# Reading a predicted minibinder interface on a metallo-beta-lactamase fold

## The starting design and how it sits

The target is a bacterial metallo-beta-lactamase domain-containing protein, and the binder is a 63-residue minibinder.

Target sequence: MPNVSEGIAYQGEETLTVGPFRIQFMKTIHPVPCYAMRFEEINTGKVFVFGADSAYLPAFVPFVKEADLFLADTNLFNGNEGHPAHMTAAEVGSIAEAGEVKGLVLTHLPQKGDLNVLLEQARAAAPSVAVSLAAKHRIITI

Starting binder sequence: LTERERERTRIADIVTVRFPRPDGTSVLMTLTLYESKETGRLALVQIVIRDGDPDYERLFRFQ

Structure prediction before any mutation:
């Protein structure tokens, strides 16, 4: 595999198999090369998407489509939409809602501010989605 | 993680996802998200997949 920093172009047709998972990749918008990952568990068809670091990207919507869980880097409160490297709660929530994901978990959270506000902002943008915050030692069952 | 990576990052989150199967077993995937102390950006993700025997591990570096 080429080095992530230099040789990686978007290879939407390329997949990787690791144990019971087939993994698809999508290059994100970030100052250094970074990739979101869509995991399909081969035995059940359950789908988990890790969003990595990214600015808002319309391609996220089809990439997360119907995932059982979307784990999304939600580094910004609403009001900072269009940031070149990160997404707001509203942007993440809109992706999850439009993508019809079953669950959205917010990670890489802001270091300052009220996280309950962040959560409510994401929920407002994703009224059909079960939204929660990541927590250390939390086990999320798909 | 290299010694330099260990010194220059901190753990931002640890997330475990359980994939239950009809036979009552589960696959566990643990993601450890490391952020740069300098920039606060996601620097690398360690993914450990536990499917009974064997375990699988991948480290994805974002630079």
């Amino acid at each position: 595999m080429p080095n992530v920093s230099e040789g990686i172009a978007y290879q939407g047709e390329e997949t990787l198999t690791v144990g019971p998972f087939r993994i698809q990749f999508m290059k994100t918008i970030h100052p250094v090369p970074c990739y979101a990952m869509r995991f399909e568990e081969i035995n059940t068809g359950k789908v988990f998407v890790f969003g990595a670091d990214s600015a808002y990207l319309p391609a996220f919507v089809p990439f997360v489509k119907e995932a059982d869980l979307f784990l999304a880097d939600t580094n910004l409160f609403n009001g900072n939409e269009g940031h070149p490297a990160h997404m707001t709660a509203a942007e993440v929530g809109s992706i999850a809602e439009a993508g019809e994901v079953k669950g959205l978990v917010l990670t890489h959270l802001p270091q300052k501010g009220d996280l309950n506000v962040l959560l409510e902002q994401a929920r407002a943008a994703a009224p059909s989605v079960a939204v929660s915050l990541a927590a250390k030692h939390r086990i999320i069952t798909i | 993680l290299t010694e330099r990576e260990r010194e220059r990052t901190r753990i931002a989150d640890i997330v475990t996802v359980r994939f239950p199967r009809p036979d009552g077993t589960s696959v566990l995937m643990t993601l450890t998200l490391y952020e740069s102390k300098e920039t606060g950006r996601l620097a690398l993700v360690q993914i450990v997949i536990r499917d009974g025997d064997p375990d699988y591990e991948r480290l994805f570096r974002f630079q």

Every structure and binding outcome described here is computed from predicted interfaces; none has been measured.

The binder presents four strands. Strand 1 pairs with the target's strand at Ile139 to Ile142 through the backbones of Thr16 and Arg18, while its Phe19 packs on the target's Phe21, Glu41, Phe48 and Ile142. Strands 2 to 4 cover a greasy surface: binder Met29 meets Phe21, Phe39 and Phe48, and Phe60 meets Phe25 and Met37. Around the rim, binder Arg21 forms a salt bridge with Glu41, and Asp13 hydrogen-bonds to Thr107.

## Trial 1: I49M/D51Q

Ile49, in strand 3, packs on the target's Val18, Pro20 and Phe21. Asp51, in the following loop, packs on Pro20. With I49M/D51Q in place, the target is predicted to be engaged as well as by the starting design, which remains the incumbent. Met49 keeps Val18 and Phe21 but loses Pro20; Gln51 stays on Pro20. Methionine is also nonpolar, which probably explains the tolerance.

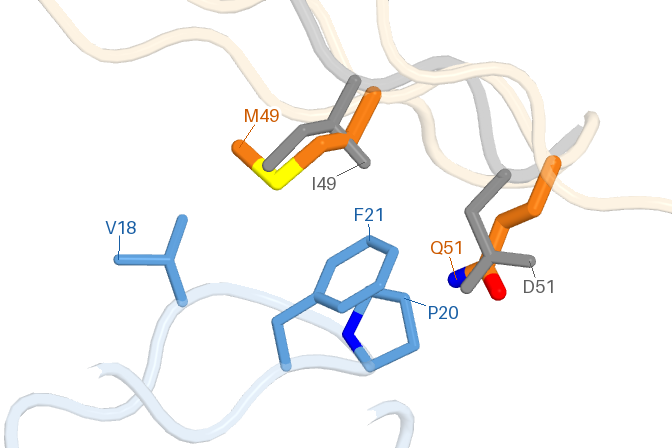
Close-up of I49M/D51Q, old side chains gray and new ones orange, with the target's Val18, Pro20 and Phe21 in blue. In every panel, a dashed line is a polar contact in that particular model; the text goes by what most predictions agree on, which may be fewer bonds.

## Trial 2: F19E/R58T

Phe19 is the strand 1 aromatic packed on Phe21, Glu41, Phe48 and Ile142. Arg58, in strand 4, packs on the target's Val18. F19E/R58T is a large predicted loss for binding, and the incumbent stays. The model no longer places either new residue reliably. A likely factor is glutamate's negative charge, which suits neither the greasy pocket nor the nearby Glu41, though the pair leaves R58T's share unknown.

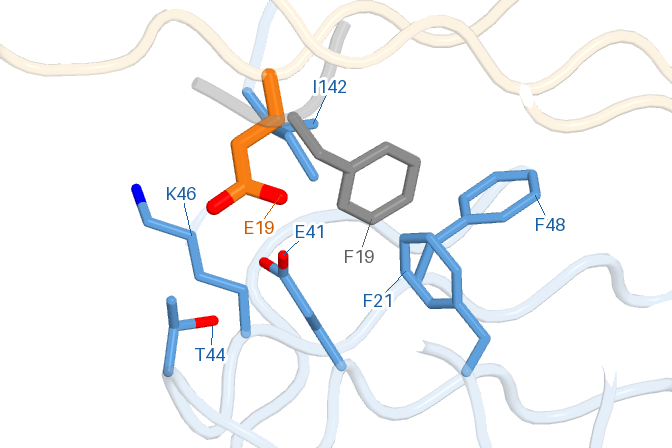
Close-up of F19E, with the target's Phe21, Glu41, Thr44, Lys46, Phe48 and Ile142.

## Trial 3: R10H/F19E

F19E returns with a different partner. Arg10, early in strand 1, has no steady contact with the target. In the R10H/F19E variant, recognition of the target is predicted to be far poorer, so the incumbent is unchanged. Again no dependable placement emerges. The shared F19E is the natural suspect in both trials, but neither tests it alone.

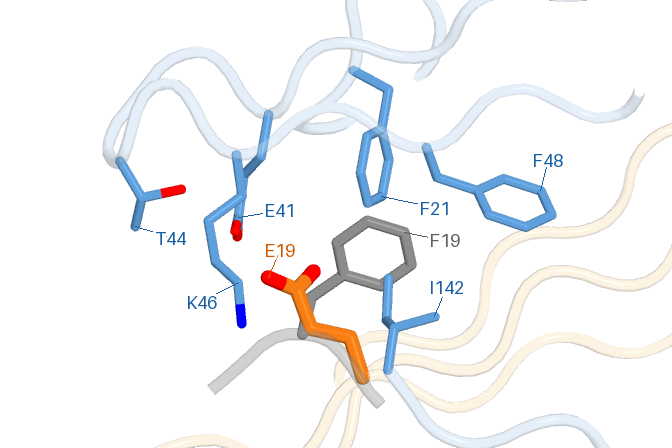
Close-up of F19E, with the target's Phe21, Glu41, Thr44, Lys46, Phe48 and Ile142.

## Trial 4: M29R/V45Y

Met29, in strand 2, packs on the target's Phe21, Phe39 and Phe48; Val45, in strand 3, packs on Phe50. With M29R/V45Y in place, the target is predicted to be engaged far worse than by the incumbent, which is kept. The binding arrangement becomes uncertain at both positions. Arginine's charge is a plausible problem among three phenylalanines, while the bulkier Tyr45 may contribute too.

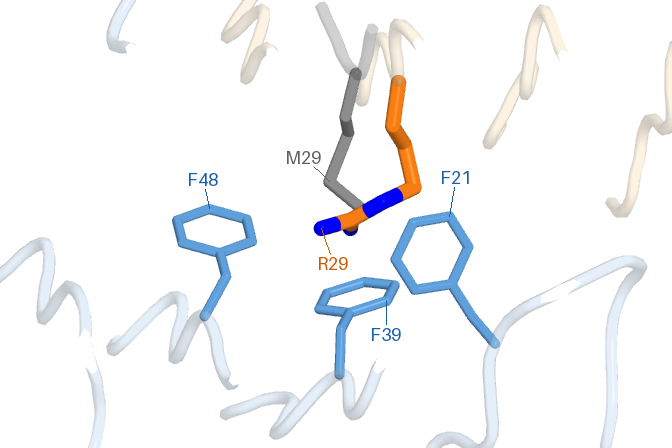
Close-up of M29R, with the target's Phe21, Phe39 and Phe48.

## Trial 5: R21E/I49M

Arg21, at the end of strand 1, holds the salt bridge with Glu41. Ile49 packs on Val18, Pro20 and Phe21. R21E/I49M is predicted to be binding-neutral, and the incumbent stays. Glu21 now sits near the like-charged Glu41, while Met49 exchanges Pro20 for Phe39. Nearby, binder Ile47 gains Met37, and Leu42 trades Phe50 for His108. These new contacts may offset the lost salt bridge.

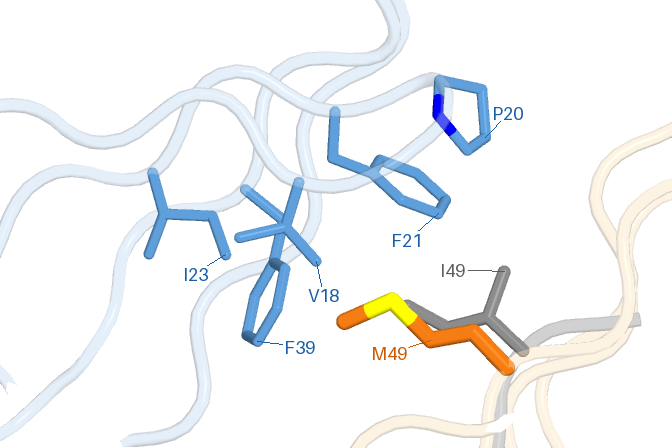
Close-up of I49M, with the target's Val18, Pro20, Phe21, Ile23 and Phe39.

## Trial 6: R18Q/F19P

Arg18 pairs through its backbone with the target's Ile140 and Ile142, and also hydrogen-bonds to and packs on Thr141. Its neighbor Phe19 fills the aromatic pocket. In the R18Q/F19P variant, recognition of the target is predicted to be far poorer, and the incumbent holds. Neither new residue has a trustworthy position. Proline removes the aromatic ring and fits poorly within a strand, a likely but unisolated cause.

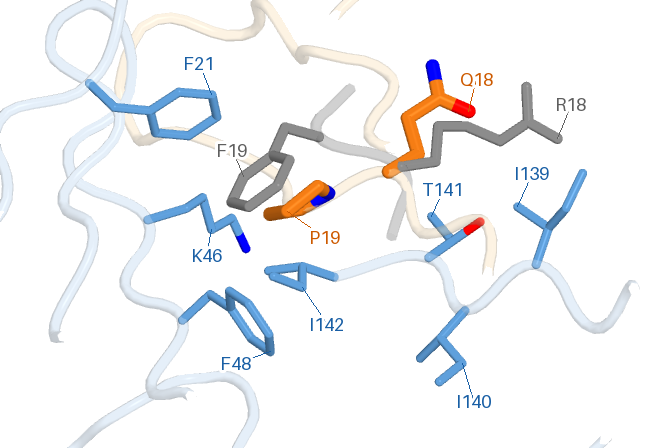
Close-up of R18Q/F19P, the variant laid onto the earlier design's pose, with the target's Phe21, Lys46, Phe48, Ile139, Ile140, Thr141 and Ile142.

## Trial 7: R58L

Arg58 lies in strand 4 against the target's Val18. With R58L in place, the target is predicted to be engaged better than by the incumbent, so R58L is carried forward. Leu58 still packs on Val18, although Ile49 gives up its own contact there. The likely reason is polarity: leucine suits a nonpolar neighbor without having to bury a charge.

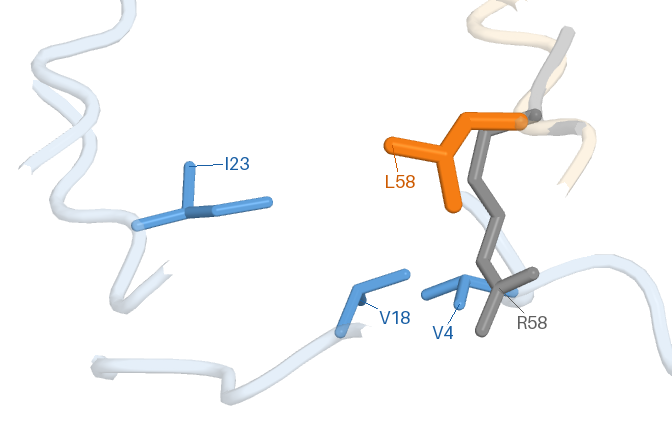
Close-up of R58L, with the target's Val4, Val18 and Ile23.

## Trial 8: D13H/M29N

Asp13, in strand 1, hydrogen-bonds to the target's Thr107. Met29 sits against Phe21, Phe39 and Phe48. D13H/M29N is a large predicted loss for binding, leaving the incumbent in place. Neither replacement can be located with confidence. Asparagine is polar and ill matched to the phenylalanines, which may explain much of the drop, but D13H is not separated from it.

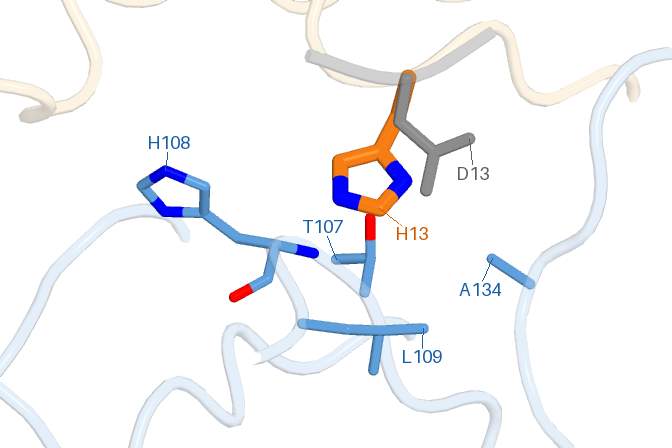
Close-up of D13H, the variant laid onto the earlier design's pose, with the target's Thr107, His108, Leu109 and Ala134.

## Trial 9: T16V

Thr16, in strand 1, packs on the target's Ile139 and pairs backbone to backbone with Ile140. In the T16V variant, recognition of the target is predicted to be intact, and the incumbent stays. Val16 preserves both contacts. That fits a position where the backbone does much of the work and the side chain needs only to be compact.

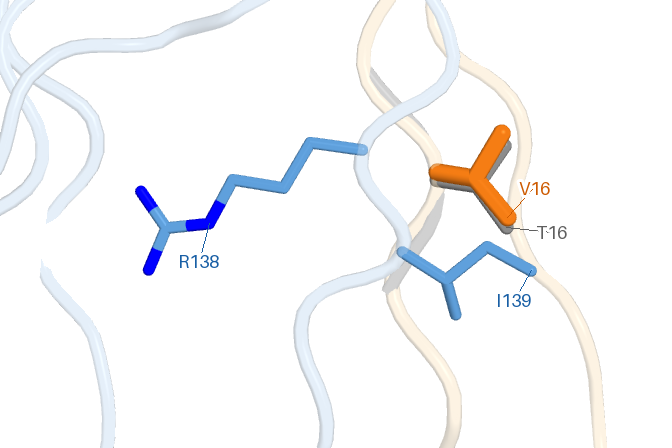
Close-up of T16V, with the target's Arg138 and Ile139.

## Trial 10: D13E/T32V

Asp13 hydrogen-bonds to Thr107, whereas Thr32, in strand 2, has no steady target contact. With D13E/T32V in place, the target is predicted to be engaged as well as by the incumbent, which is retained. Glu13 packs on Thr107 instead, and Tyr56 gains Pro20, but Glu35 and Gly40 lose their hydrogen bonds to His108. Glutamate keeps aspartate's charge, a probable reason it is accepted.

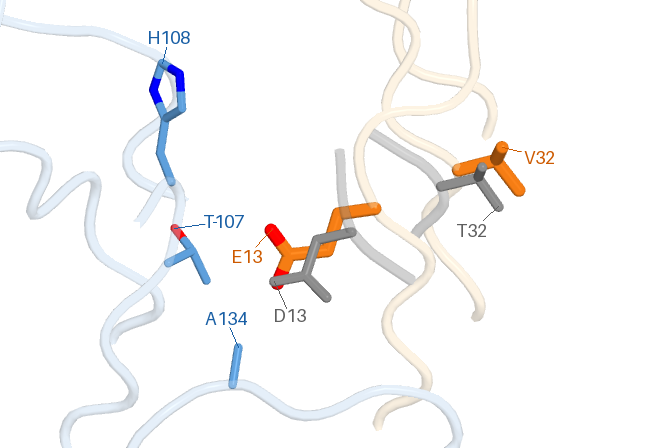
Close-up of D13E/T32V, with the target's Thr107, His108 and Ala134.

## Trial 11: A12V

Ala12, in strand 1, only grazes the target's His108. A12V is predicted to be binding-neutral, so the incumbent does not change. Val12 makes the same marginal contact, and Gly40 loses its backbone hydrogen bond to His108. A little extra nonpolar bulk seems to matter little at this fringe.

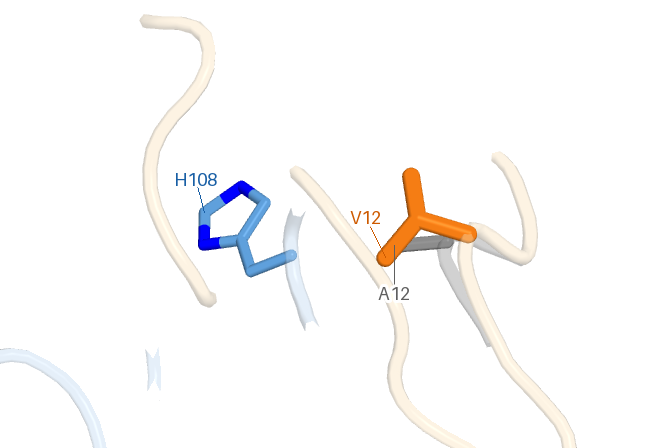
Close-up of A12V, with the target's His108.

## Trial 12: G40T/I47Q

Gly40, in a loop, makes a backbone hydrogen bond to His108; Ile47, in strand 3, packs on the target's Phe39. In the G40T/I47Q variant, recognition of the target is predicted to be far poorer, and the incumbent remains. Thr40 merely skims Val32, Gln47 has no lasting contact, and Arg18, Glu35 and Arg41 each lose one. Polar glutamine is a poor match for Phe39, though the two changes cannot be untangled.

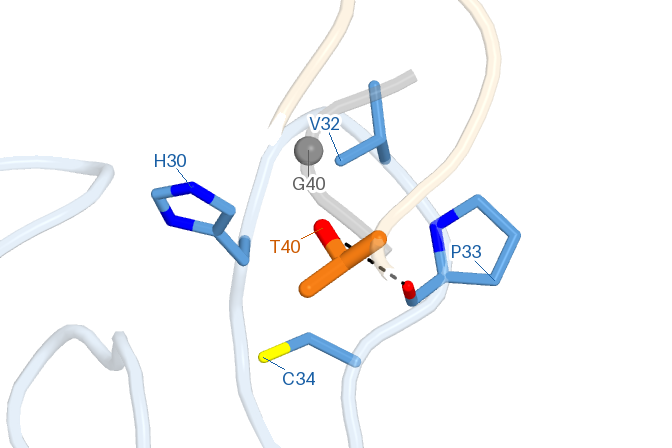
Close-up of G40T, the old binder laid onto the new pose, with the target's His30, Val32, Pro33 and Cys34.

## Trial 13: D13E/R41D

Asp13 hydrogen-bonds to Thr107, and Arg41, in a loop, packs on the target's His30 and Pro31. With D13E/R41D in place, the target is predicted to be engaged better than by the incumbent, and both changes are carried forward. Asp41 hydrogen-bonds to His30, despite lying near the like-charged target Asp53. Glu13 makes only light contact. Ile14 and Thr16 gain backbone pairing with His137 and Arg138, and Phe62 reaches Tyr35, while Glu35 and Gly40 lose His108. The new polar contact at His30 may help, but the pair's gain cannot be assigned to either change.

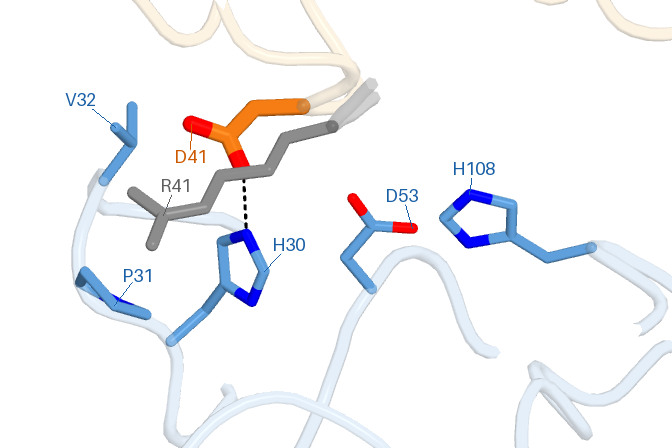
Close-up of R41D, with the target's His30, Pro31, Val32, Asp53 and His108.

## Trial 14: T39D

Thr39 sits in the loop before strand 3, without steady target contact. T39D is predicted to be binding-neutral, and the incumbent stays. Asp39 also makes no steady contact, so a small effect is unsurprising.

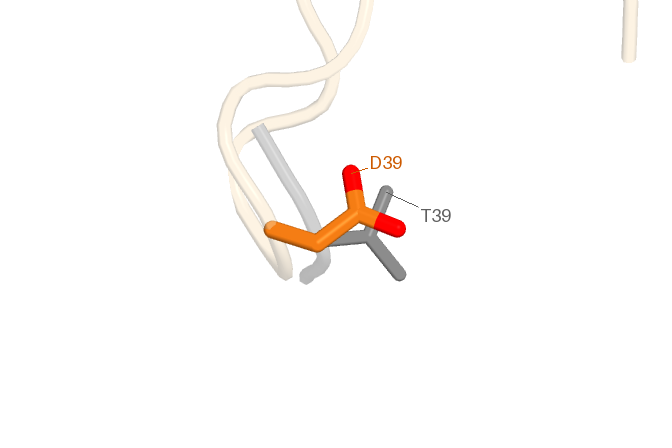
Close-up of T39D, where no target residue is close enough to be drawn.

## Trial 15: R21Q

Arg21 forms the salt bridge with Glu41. In the R21Q variant, recognition of the target is predicted to be intact, with no change of incumbent. Gln21 hydrogen-bonds to the target's Asn43 instead. One polar contact probably compensates for the other.

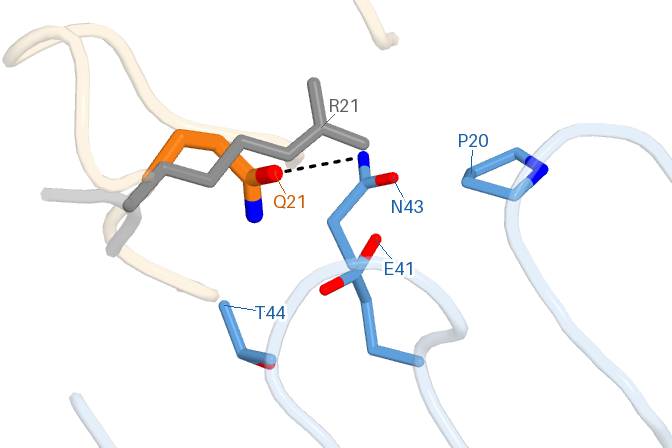
Close-up of R21Q, with the target's Pro20, Glu41, Asn43 and Thr44.

## Trial 16: V17I

Val17, in strand 1, packs on the target's Phe48, Leu69 and Ile142. With V17I in place, the target is predicted to be engaged as well as by the incumbent, which is kept. Ile17 holds all three contacts; elsewhere, Leu58 gains Val4 and Leu42 loses target Asp53. The two side chains are similarly nonpolar, so near-equivalence is reasonable.

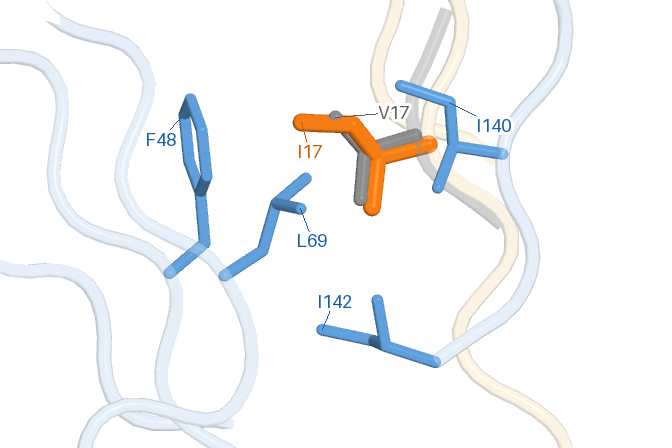
Close-up of V17I, with the target's Phe48, Leu69, Ile140 and Ile142.

## Trial 17: Y34I/D55R

Tyr34, in strand 2, has no steady target contact, and Asp55, in a loop, lightly touches Asn3, Val4 and Ser5. Y34I/D55R is a predicted loss for binding, and the incumbent stays. Neither new residue makes a steady contact. Leu42 loses Phe50, Ala52 and target Asp53 while gaining His108; that shift accompanies the loss, but the contacts do not show which change drives it.

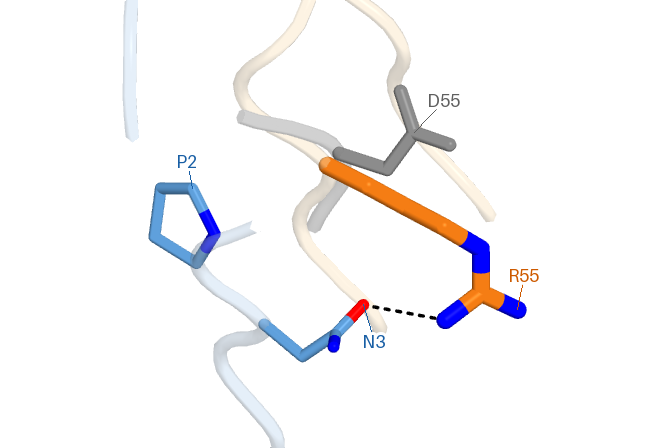
Close-up of D55R, with the target's Pro2 and Asn3.

## Trial 18: L1M/P20V

Leu1, at the loose N-terminus, has no steady target contact. Pro20, in strand 1, packs on Thr141 and Ile142. In the L1M/P20V variant, recognition of the target is predicted to be better, and both changes join the incumbent. Val20 makes backbone hydrogen bonds to Lys46 and Ile142, Arg21 gains Thr44, and Phe19 loses Lys46. Proline lacks a backbone N–H, so replacing it plausibly favors strand pairing. Met1 still touches nothing steadily, making P20V the likelier contributor, though not a proven one.

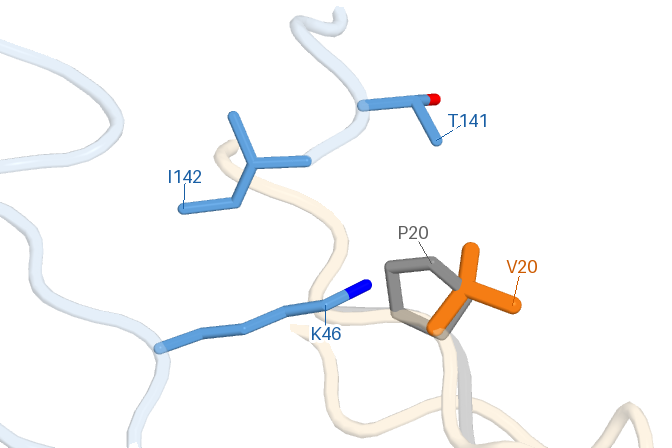
Close-up of P20V, with the target's Lys46, Thr141 and Ile142.

## The final design

The last incumbent is the best overall, predicted to bind far better than the start. It carries L1M, D13E, P20V, R41D and R58L.

Final binder sequence: MTERERERTRIAEIVTVRFVRPDGTSVLMTLTLYESKETGDLALVQIVIRDGDPDYELLFRFQ

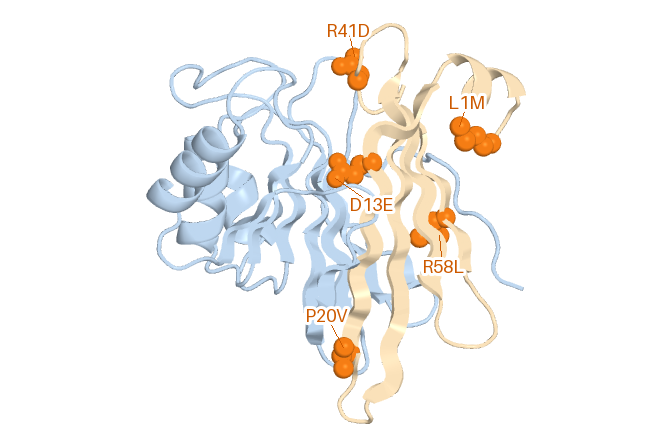
The whole final complex, target pale blue and binder pale orange, with side chains that differ from the start as orange spheres.

## What this target wants from a binder

The predictions favor a strand that pairs with target residues 138 to 142, backed by a nonpolar face. Along strand 1, Thr16 and Val17 tolerate similarly compact or nonpolar replacements, and valine at 20 appears preferable to proline, with L1M as a small caveat.

Phe19 and Met29 look like the anchors. Every replacement tried there, glutamate or proline at 19 and arginine or asparagine at 29, accompanies a large predicted loss, though always alongside another change. The safer choice is to keep 19 aromatic and 29 nonpolar. Ile47 probably belongs with them, and position 49 accepts isoleucine or methionine. At 58, leucine is the clearest lesson: tested alone, it is predicted to improve on arginine beside Val18.

The rim is more forgiving. Position 21 accepts arginine, glutamine and even glutamate in the combinations tested, so its salt bridge seems dispensable. An acidic residue suits 13, and aspartate at 41 is promising beside His30, although its benefit was seen only together with D13E. What the predictions advise against is placing charged or polar side chains against the target's phenylalanines, or proline within the pairing strand.